User: My target is a DUF6756 family protein from Megamonas funiformis, and I have a 68-residue minibinder design for it.

Target: MSFIKDNIMDTTKRLNISLKKLSEQEKILLKNNIKKFLKKDTKFFLWEMLKNYTCVQHKEAWSWIKDFIKNTKCIMFFNYQDEKEAYFLDNGNILQSLLSETYNFEFYITNETYEYLLCFNHHDVLFATGTAEAWLSSYAKQKKISIYSITYK

Starting binder: EIYLTYNDTPFRIPVEKVDGIYRFRVYDEDGNLVTSGESSTDYVVFTVPVRDPDGNIVERRVRIRVDQ

The two are predicted to dock like this:
Amino acid sequence: MSFIKDNIMDTTKRLNISLKKLSEQEKILLKNNIKKFLKKDTKFFLWEMLKNYTCVQHKEAWSWIKDFIKNTKCIMFFNYQDEKEAYFLDNGNILQSLLSETYNFEFYITNETYEYLLCFNHHDVLFATGTAEAWLSSYAKQKKISIYSITYK
Amino acid sequence: EIYLTYNDTPFRIPVEKVDGIYRFRVYDEDGNLVTSGESSTDYVVFTVPVRDPDGNIVERRVRIRVDQ
């Protein structure tokens, strides 16, 4: 059992919340669908493989994600070498509560229709692609935080 | 070639690899050379002049992946 899985289990028990793990078939679907955001390349971290992204380095950027998720369901997952399990989260408040009480680990967020991919990495960089790009750009502008976007062509 | 937009300011960044060294040039929207450099790793770091939210022109650091 990985350090991340242990931390999530302890935290969910302490907070009296329940997370549903993705089945093996649901994880296969996740892996296949997120490929659309990735270059045809193999790097150590998925965030190194993004075709297009908008990003910001900020220690608190993980806490902004709840404002994008709002009341929608999302999926939290990790680099395979870090943690093989993935979890359904019911809404942004559940996500915020969990992340507020867990150790600082690198994670990815998408939804069941794979419209976006978010990553908060181990350098405190929030990466956004798909529909999350427009949200992060608008959020940063509203907060007067500098942000940049990259496209590889 | 890499396209960067920093706070709505666009830059075009052609990259070439010669003998294991990446060479890059950063051009602004008007085609002016802003900066250039070399890297022996997959990443480059450089600065670009951008307008901050208060309207001031400031230098901002960018770190991006340049390998193919």
């Amino acid at each position: 059992m990985s350090f991340i899985k242990d931390n999530i289990m302890d935290t969910t028990k302490r907070l009296n919340i329940s997370l549903k793990k993705l089945s093996e078939q649901e994880k296969i679907l996740l892996k296949n669908n997120i490929k659309k955001f990735l270059k045809k390349d193999t790097k150590f971290f998925l965030w190194e493989m993004l075709k297009n992204y908008t990003c910001v380095q900020h220690k608190e950027a993980w806490s902004w994600i709840k404002d994008f998720i709002k009341n929608t369901k999302c999926i939290m997952f990790f680099n395979y070498q870090d943690e093989k399990e993935a979890y359904f989260l019911d809404n942004g408040n559940i996500l915020q509560s969990l992340l507020s009480e867990t150790y600082n680990f690198e994670f990815y967020i998408t939804n069941e229709t794979y419209e976006y991919l978010l990553c908060f990495n181990h350098h405190d960089v929030l990466f956004a692609t798909g529909t999350a790009e427009a949200w992060l750009s608008s959020y940063a502008k509203q907060k007067k935080i500098s942000i940049y976007s990259i496209t590889y062509k | 070639e890499i396209y960067l937009t920093y706070n709505d300011t666009p830059f075009r960044i052609p990259v070439e690899k010669v003998d294991g060294i990446y060479r890059f040039r950063v051009y602004d929207e008007d085609g002016n050379l802003v900066t250039s450099g070399e890297s022996s790793t997959d990443y480059v770091v450089f600065t670009v002049p951008v307008r901050d939210p208060d309207g001031n022109i400031v230098e901002r650091r960018v770190r991006i992946r340049v390998d193919q």

Where does the binder sit?

Model: It lies along the target's C-terminal strand, Tyr148 to Lys153, and the preceding loop from Lys144 to Ile147. The binder's first strand pairs with that stretch through backbone hydrogen bonds, while its far end approaches the target's Lys39 to Met49 region. The structures are predictions, and every effect on binding comes from a computed assessment of the interface, not an experiment.

User: Taking the starting binder as the baseline, what does p.Asn7Ala/p.Asp67Thr do?

Model: The binder's Asn7 hydrogen-bonds to the target's Ser146 and the backbone of Ile147. Its Asp67 forms a salt bridge with target Lys43, close to the like-charged Asp41. The candidate scores below the baseline. No reliable placement emerges, so its contacts are unknown. Alanine lacks asparagine's hydrogen-bonding amide and threonine lacks aspartate's charge, and either loss could matter.

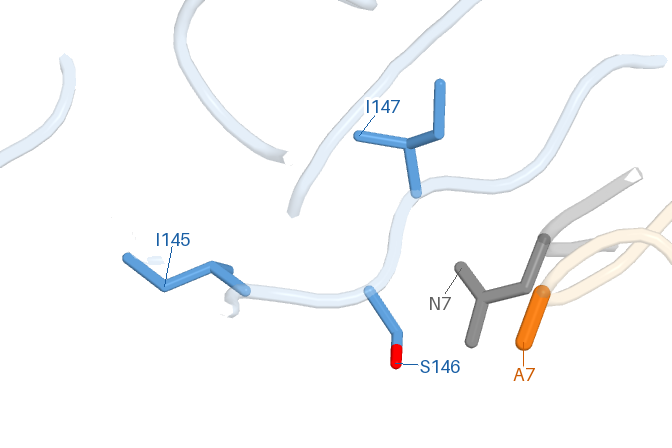
The p.Asn7Ala site, with the old side chain in gray, the new one in orange and target Ile145, Ser146 and Ile147 in blue. These views use one predicted model apiece and draw its polar contacts as dashes; a bond that most other predictions lack is treated as absent in the text.

User: What about p.Tyr6Asn/p.Asn7Gly?

Model: Binder Tyr6 rests against target Tyr148, next to Asn7 and its bonds to the target loop. By the model, this pair is far less likely to bind. The pose is again uncertain. Removing an aromatic ring and the neighboring amide together may leave too little to hold this end of the strand.

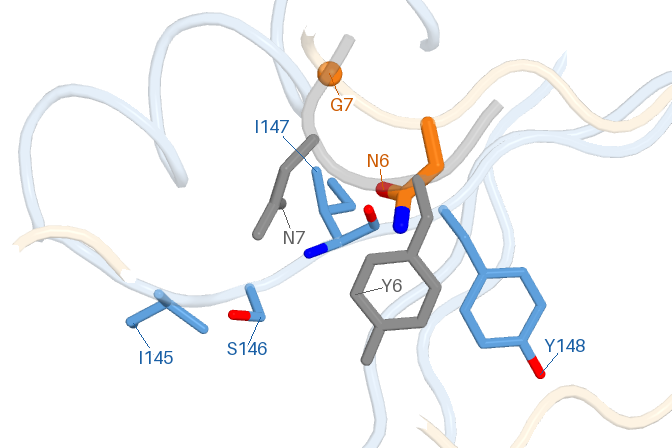
The p.Tyr6Asn/p.Asn7Gly candidate laid onto the baseline's pose, beside target Ile145 to Tyr148.

User: How does p.Glu1Asp/p.Ile57Leu fare?

Model: Binder Glu1 pairs backbone to backbone with target Lys153, and Ile57 has no lasting contact with the target. This candidate scores above the baseline and replaces it. Asp1 keeps the backbone bond, Leu57 stays clear, and binder Pro53 gains packing against target Ile145. That nonpolar contact may help, though it cannot be traced to either swap.

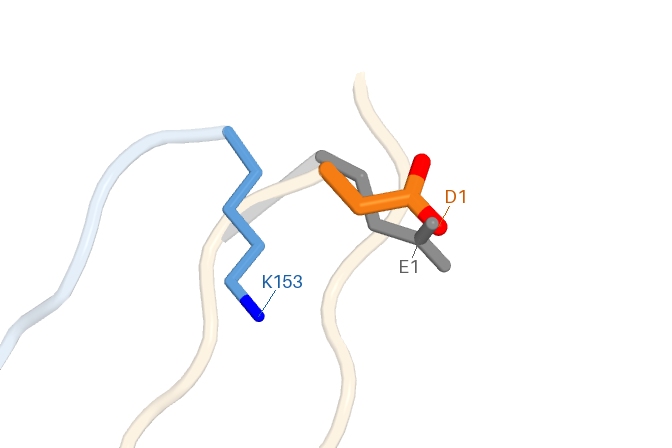
The p.Glu1Asp site beside target Lys153.

User: With those carried forward, what of p.Tyr6Phe/p.Gln68Leu?

Model: Binder Tyr6 leans on target Tyr148, while Gln68 has no regular partner. The result scores below the baseline. Phe6 still meets Tyr148 and adds target Ser146, and Leu68 finds nothing to hold. The contacts do not explain the drop, although both swaps remove polar groups that may be better suited to exposed positions.

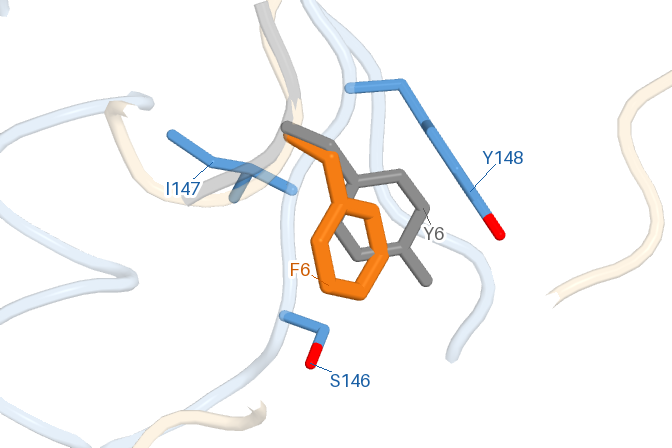
The p.Tyr6Phe site with target Ser146, Ile147 and Tyr148.

User: And p.Asn7Tyr/p.Arg65Tyr?

Model: Binder Asn7 grips the target loop. Arg65 forms a salt bridge with target Asp41, lies against Lys43 and Glu48, and bonds through its backbone to Tyr152. The model finds this candidate much less likely to bind. Tyr7 keeps most loop contacts but drops the extra bond to Ile147's backbone. Tyr65 packs against target Trp47 and Glu48, with no salt bridge. The binder's Tyr43 also loses its bond to Glu48, and its Pro53 leaves Ile145. The rings may disturb both ends of the interface.

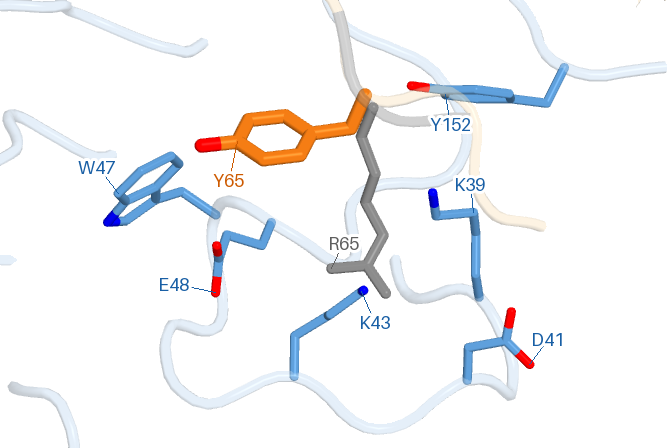
The p.Arg65Tyr site among target Asp41, Lys43, Trp47, Glu48 and Tyr152.

User: What happens with p.Asp1Glu/p.Asp19Asn?

Model: Binder Asp1 has its backbone bond to target Lys153, and Asp19 makes no sustained contact. The pair scores below the baseline. The contacts are unchanged and offer no explanation. The result fits a preference for aspartate at position 1, but losing a negative charge at 19 could also be responsible.

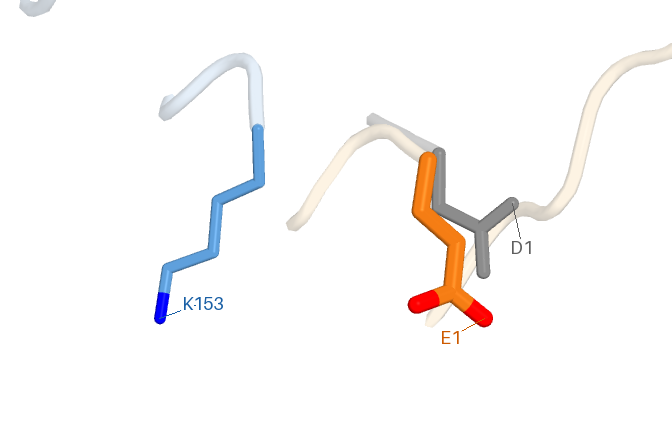
The p.Asp1Glu site next to target Lys153.

User: How about p.Tyr43Thr/p.Asp67Glu?

Model: The binder's Tyr43 hydrogen-bonds to target Glu48, and its Asp67 sits near the like-charged target Asp41. By the model, binding becomes less likely. Thr43 no longer reaches the target, while Glu67 makes a backbone hydrogen bond with target Lys39. Threonine is probably too short to stand in for tyrosine, though its share of the loss is unclear.

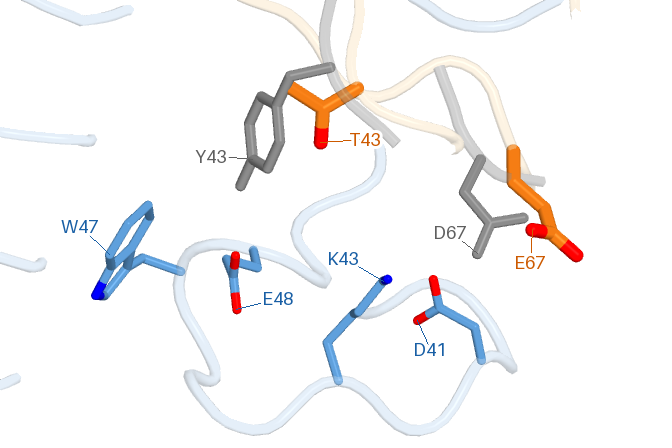
The p.Tyr43Thr/p.Asp67Glu sites with target Asp41, Lys43, Trp47 and Glu48.

User: What does p.Leu4Val/p.Tyr6Ile give?

Model: Binder Leu4 nestles against target Tyr148 and Ile150, and Tyr6 shares Tyr148. This one scores about level with the baseline, which stays. Val4 touches only Ile150, and Ile6 keeps Tyr148. Elsewhere, binder Arg60 gains a hydrogen bond to target Ser146, while the Asp42 salt bridge and some Ile64 packing on the binder disappear. Valine and isoleucine both suit strands, which may offset their smaller size.

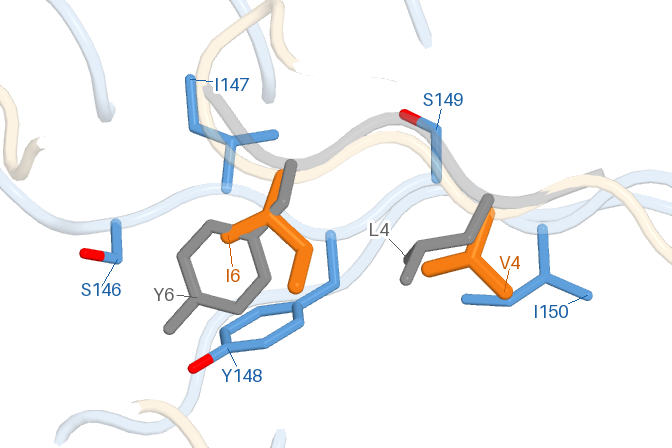
The p.Leu4Val/p.Tyr6Ile sites along target Ser146 to Ile150.

User: And p.Asp42Glu/p.Arg65Lys?

Model: Binder Asp42 has a salt bridge to target Lys43, and Arg65 has one to target Asp41. Although both charges are preserved, the candidate scores far below the baseline. Glu42 only grazes Lys43. Lys65 retains packing on target Glu48 and the backbone bond to Tyr152, but neither salt bridge survives. Side-chain length and shape seem to matter here beyond charge alone.

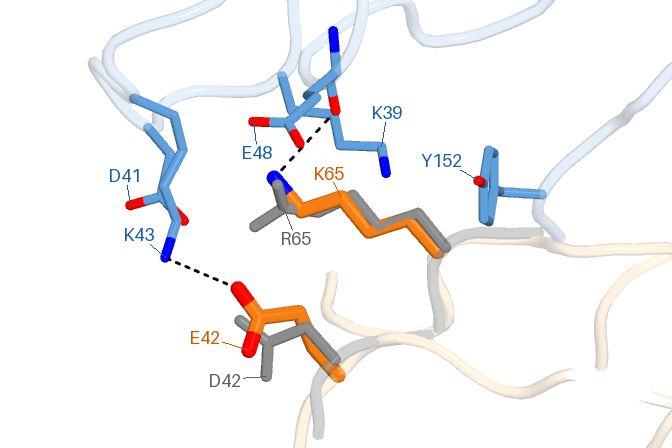
The p.Asp42Glu/p.Arg65Lys sites with target Lys39, Asp41, Lys43, Glu48 and Tyr152.

User: What about p.Leu4Tyr/p.Asp42Thr?

Model: Binder Leu4 covers target Tyr148 and Ile150, while Asp42 pairs with target Lys43. The model rates this version less likely to bind. Tyr4 keeps both partners, but binder Tyr6 leaves Tyr148 and hydrogen-bonds to target Ser146. Thr42 hardly meets Lys43. The larger ring may crowd its neighbor, and the missing salt bridge may add to the cost.

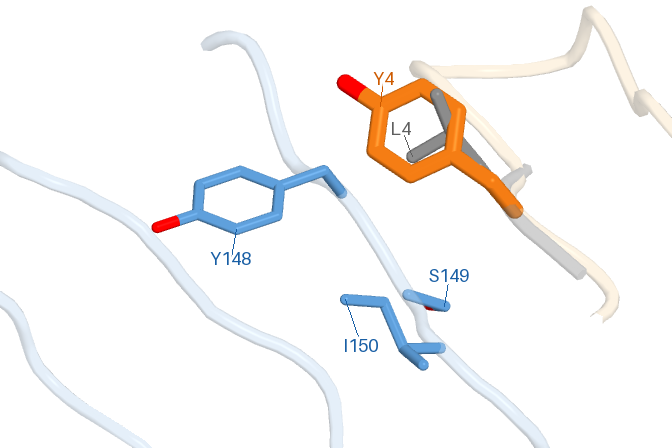
The p.Leu4Tyr site against target Tyr148, Ser149 and Ile150.

User: How does p.Tyr6Val/p.Asn7Ser do?

Model: Binder Tyr6 contacts target Tyr148, and Asn7 holds target Ser146 and Ile147. The candidate lands far below the baseline. Val6 still touches Tyr148, but Ser7 keeps only the backbone pairing with Ile147. Binder Leu4 also slips off Tyr148, and Pro53 off target Ile145. Since the similar isoleucine was tolerated at 6 in another pairing, losing Asn7's amide is the stronger suspect.

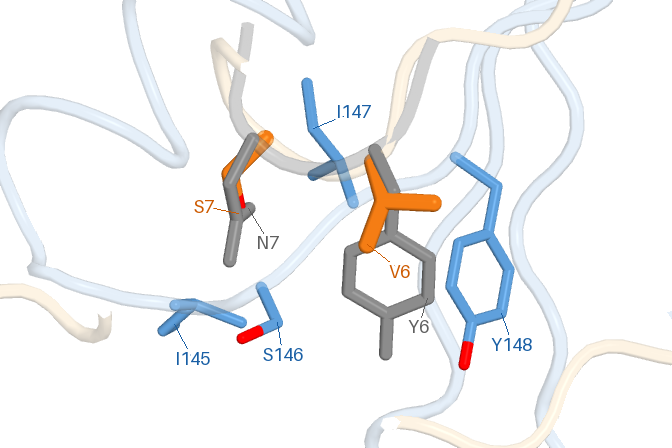
The p.Tyr6Val/p.Asn7Ser sites beside target Ile145 to Tyr148.

User: What comes of p.Pro14Val/p.Gln68Asn?

Model: Neither binder residue touches the target consistently. By the model, the candidate is more likely to bind, and it becomes the baseline. The new side chains make no firm contacts either, and target Lys43 loses its salt bridge to binder Asp42 and its closeness to Arg65. Separating those two positive charges might help. Valine may also suit the binder's second strand better than proline, which lacks a backbone hydrogen-bond donor.

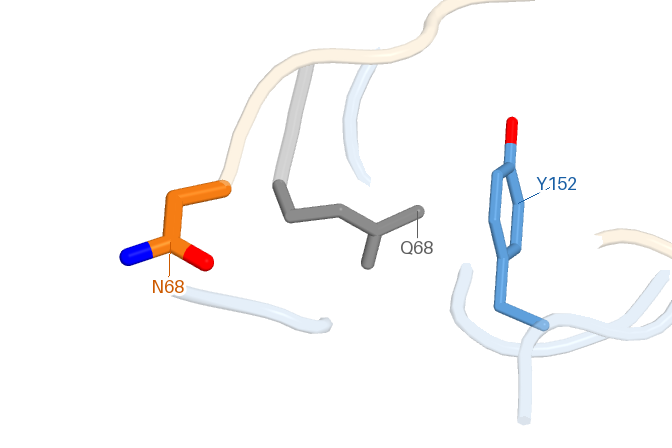
The p.Gln68Asn site with target Tyr152.

User: From that baseline, what about p.Ser40Asp/p.Phe46Val?

Model: Binder Ser40, in a loop, and Phe46, in a strand, both lack a stable target contact. The pair scores above the baseline and is carried forward. Neither replacement engages the target. Binder Tyr6 adds packing on target Ser146, while Ile64 loses target Tyr152. That exchange does not clearly explain the gain, which may come from within the binder's fold.

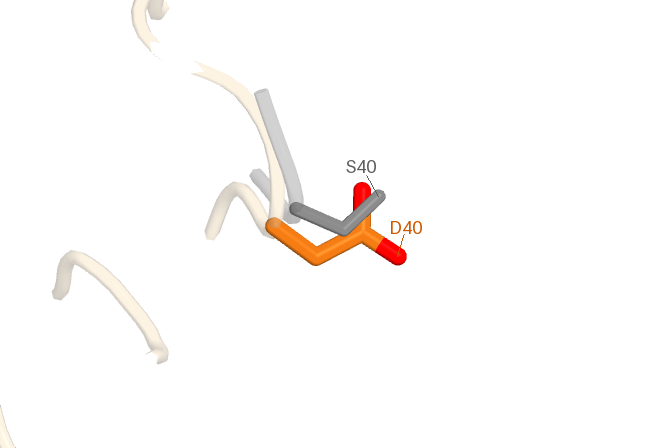
The p.Ser40Asp site, with no target residue close enough to be drawn.

User: And p.Tyr6Met/p.Arg65Leu?

Model: Binder Tyr6 now spans target Ser146 and Tyr148. Arg65 lies against target Glu48 and Met49, forms a salt bridge with Glu48, and keeps its backbone bond to Tyr152. Binding is much less likely, by the model. Met6 touches only Tyr148. Leu65 retains the backbone bond but packs on target Lys43 instead. Leaving the Glu48 and Met49 patch could be costly, as could the reduced packing at 6.

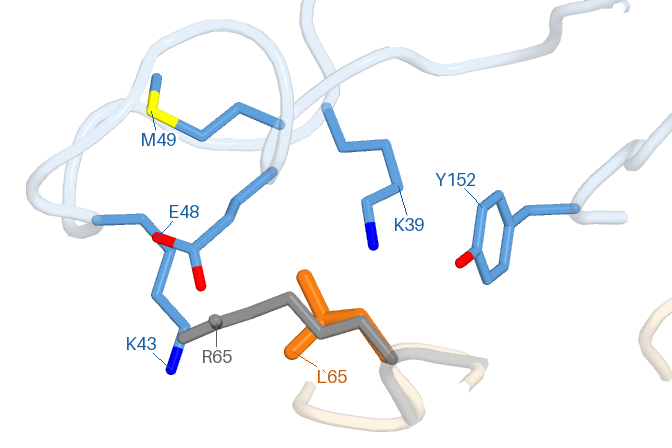
The p.Arg65Leu site among target Lys39, Lys43, Glu48, Met49 and Tyr152.

User: What does p.Pro53Ala/p.Arg63Ala do?

Model: Binder Pro53 sits against target Lys144 and Ile145, and Arg63 just brushes target Tyr148. This candidate scores far below the baseline. Ala53 loses both partners, Ala63 makes only glancing contacts, and binder Tyr43 lets go of target Glu48. Proline probably supplies both a packing surface and a stiff loop, though Arg63 could also support the fold.

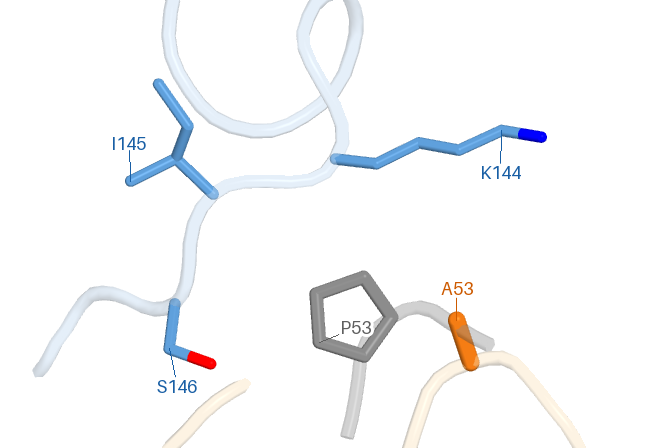
The p.Pro53Ala site beside target Lys144, Ile145 and Ser146.

User: How about p.Arg65Pro/p.Asn68Gln?

Model: Binder Arg65 has its salt bridge and packing at target Glu48 and Met49, and Asn68 now hydrogen-bonds to target Lys39. The model finds binding about as likely as before, so the baseline stands. Pro65 keeps packing on Glu48 and the backbone bond to target Tyr152, while Gln68 makes a backbone hydrogen bond with target Lys40. The salt bridge and binder Tyr43's bond to Glu48 both vanish, so neither appears indispensable. Proline's rigidity may compensate.

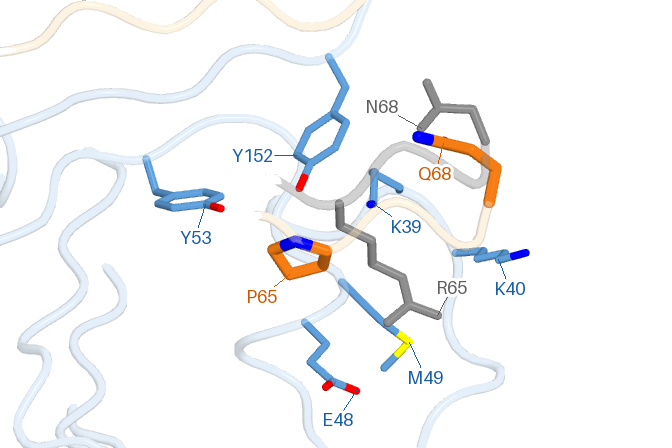
The p.Arg65Pro/p.Asn68Gln sites with target Lys39, Lys40, Glu48, Met49 and Tyr152.

User: And p.Tyr3Lys/p.Pro53Ile?

Model: Binder Tyr3 pairs with the backbone of target Thr151 and lays its ring against Lys153, while Pro53 touches target Lys144 and Ile145. The candidate falls far below the baseline. Lys3 keeps the backbone bond but loses the packing, and Ile53 meets only Lys144. A positive charge near Lys153 is probably unwelcome, and the contact with Ile145 is gone again.

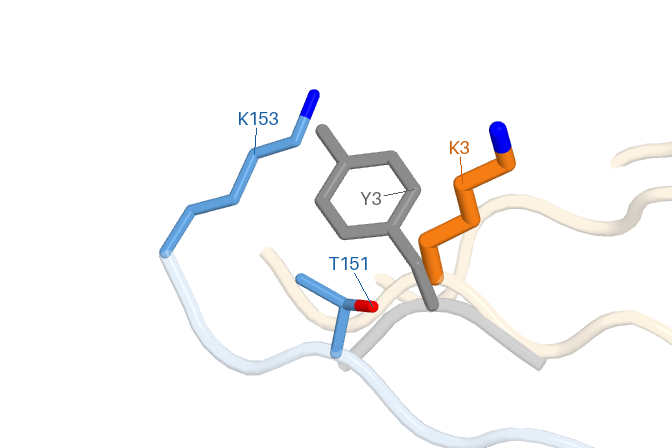
The p.Tyr3Lys site with target Thr151 and Lys153.

User: Which design comes out best overall?

Model: The one carrying p.Glu1Asp/p.Pro14Val/p.Ser40Asp/p.Phe46Val/p.Ile57Leu/p.Gln68Asn. It scores far above the starting binder, and its interface is confidently predicted.

Final binder: DIYLTYNDTPFRIVVEKVDGIYRFRVYDEDGNLVTSGESDTDYVVVTVPVRDPDGNLVERRVRIRVDN

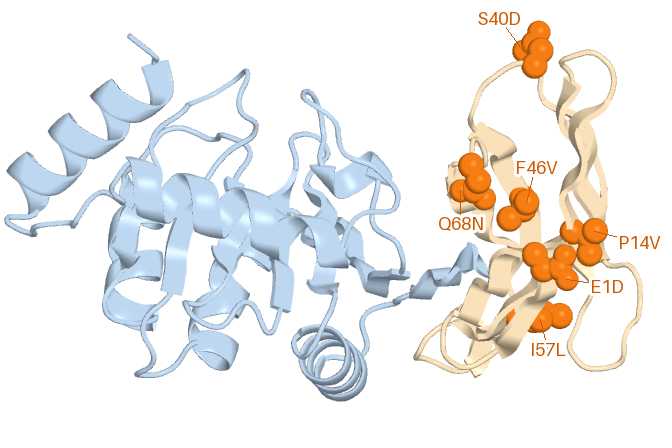
The whole final complex, with the target in pale blue, the binder in pale orange and the side chains that differ from the start as orange spheres.

User: So what does this target want from a binder?

Model: The predictions favor a strand whose positions 1, 3, 5 and 7 pair with the backbone of target Lys153, Thr151, Ser149 and Ile147. They favor asparagine at 7 for the target loop, tyrosine at 3 against Lys153, and proline at 53 against Lys144 and Ile145. Binder Leu4, Tyr6, Val62 and Ile64 cover target Tyr148 and Ile150, with valine at 4 and isoleucine at 6 tolerated together. Near target Glu48, the predictions favor keeping binder Tyr43 and Arg65, although proline at 65 holds level alongside Gln68.

The changes to avoid are replacing Asn7 or Pro53, putting lysine at 3, or placing tyrosine, lysine or leucine at 65. All the swaps came in pairs, so these individual preferences are inferences. The predicted gains come from conservative changes or positions with little direct contact, with the central strand pairing left intact.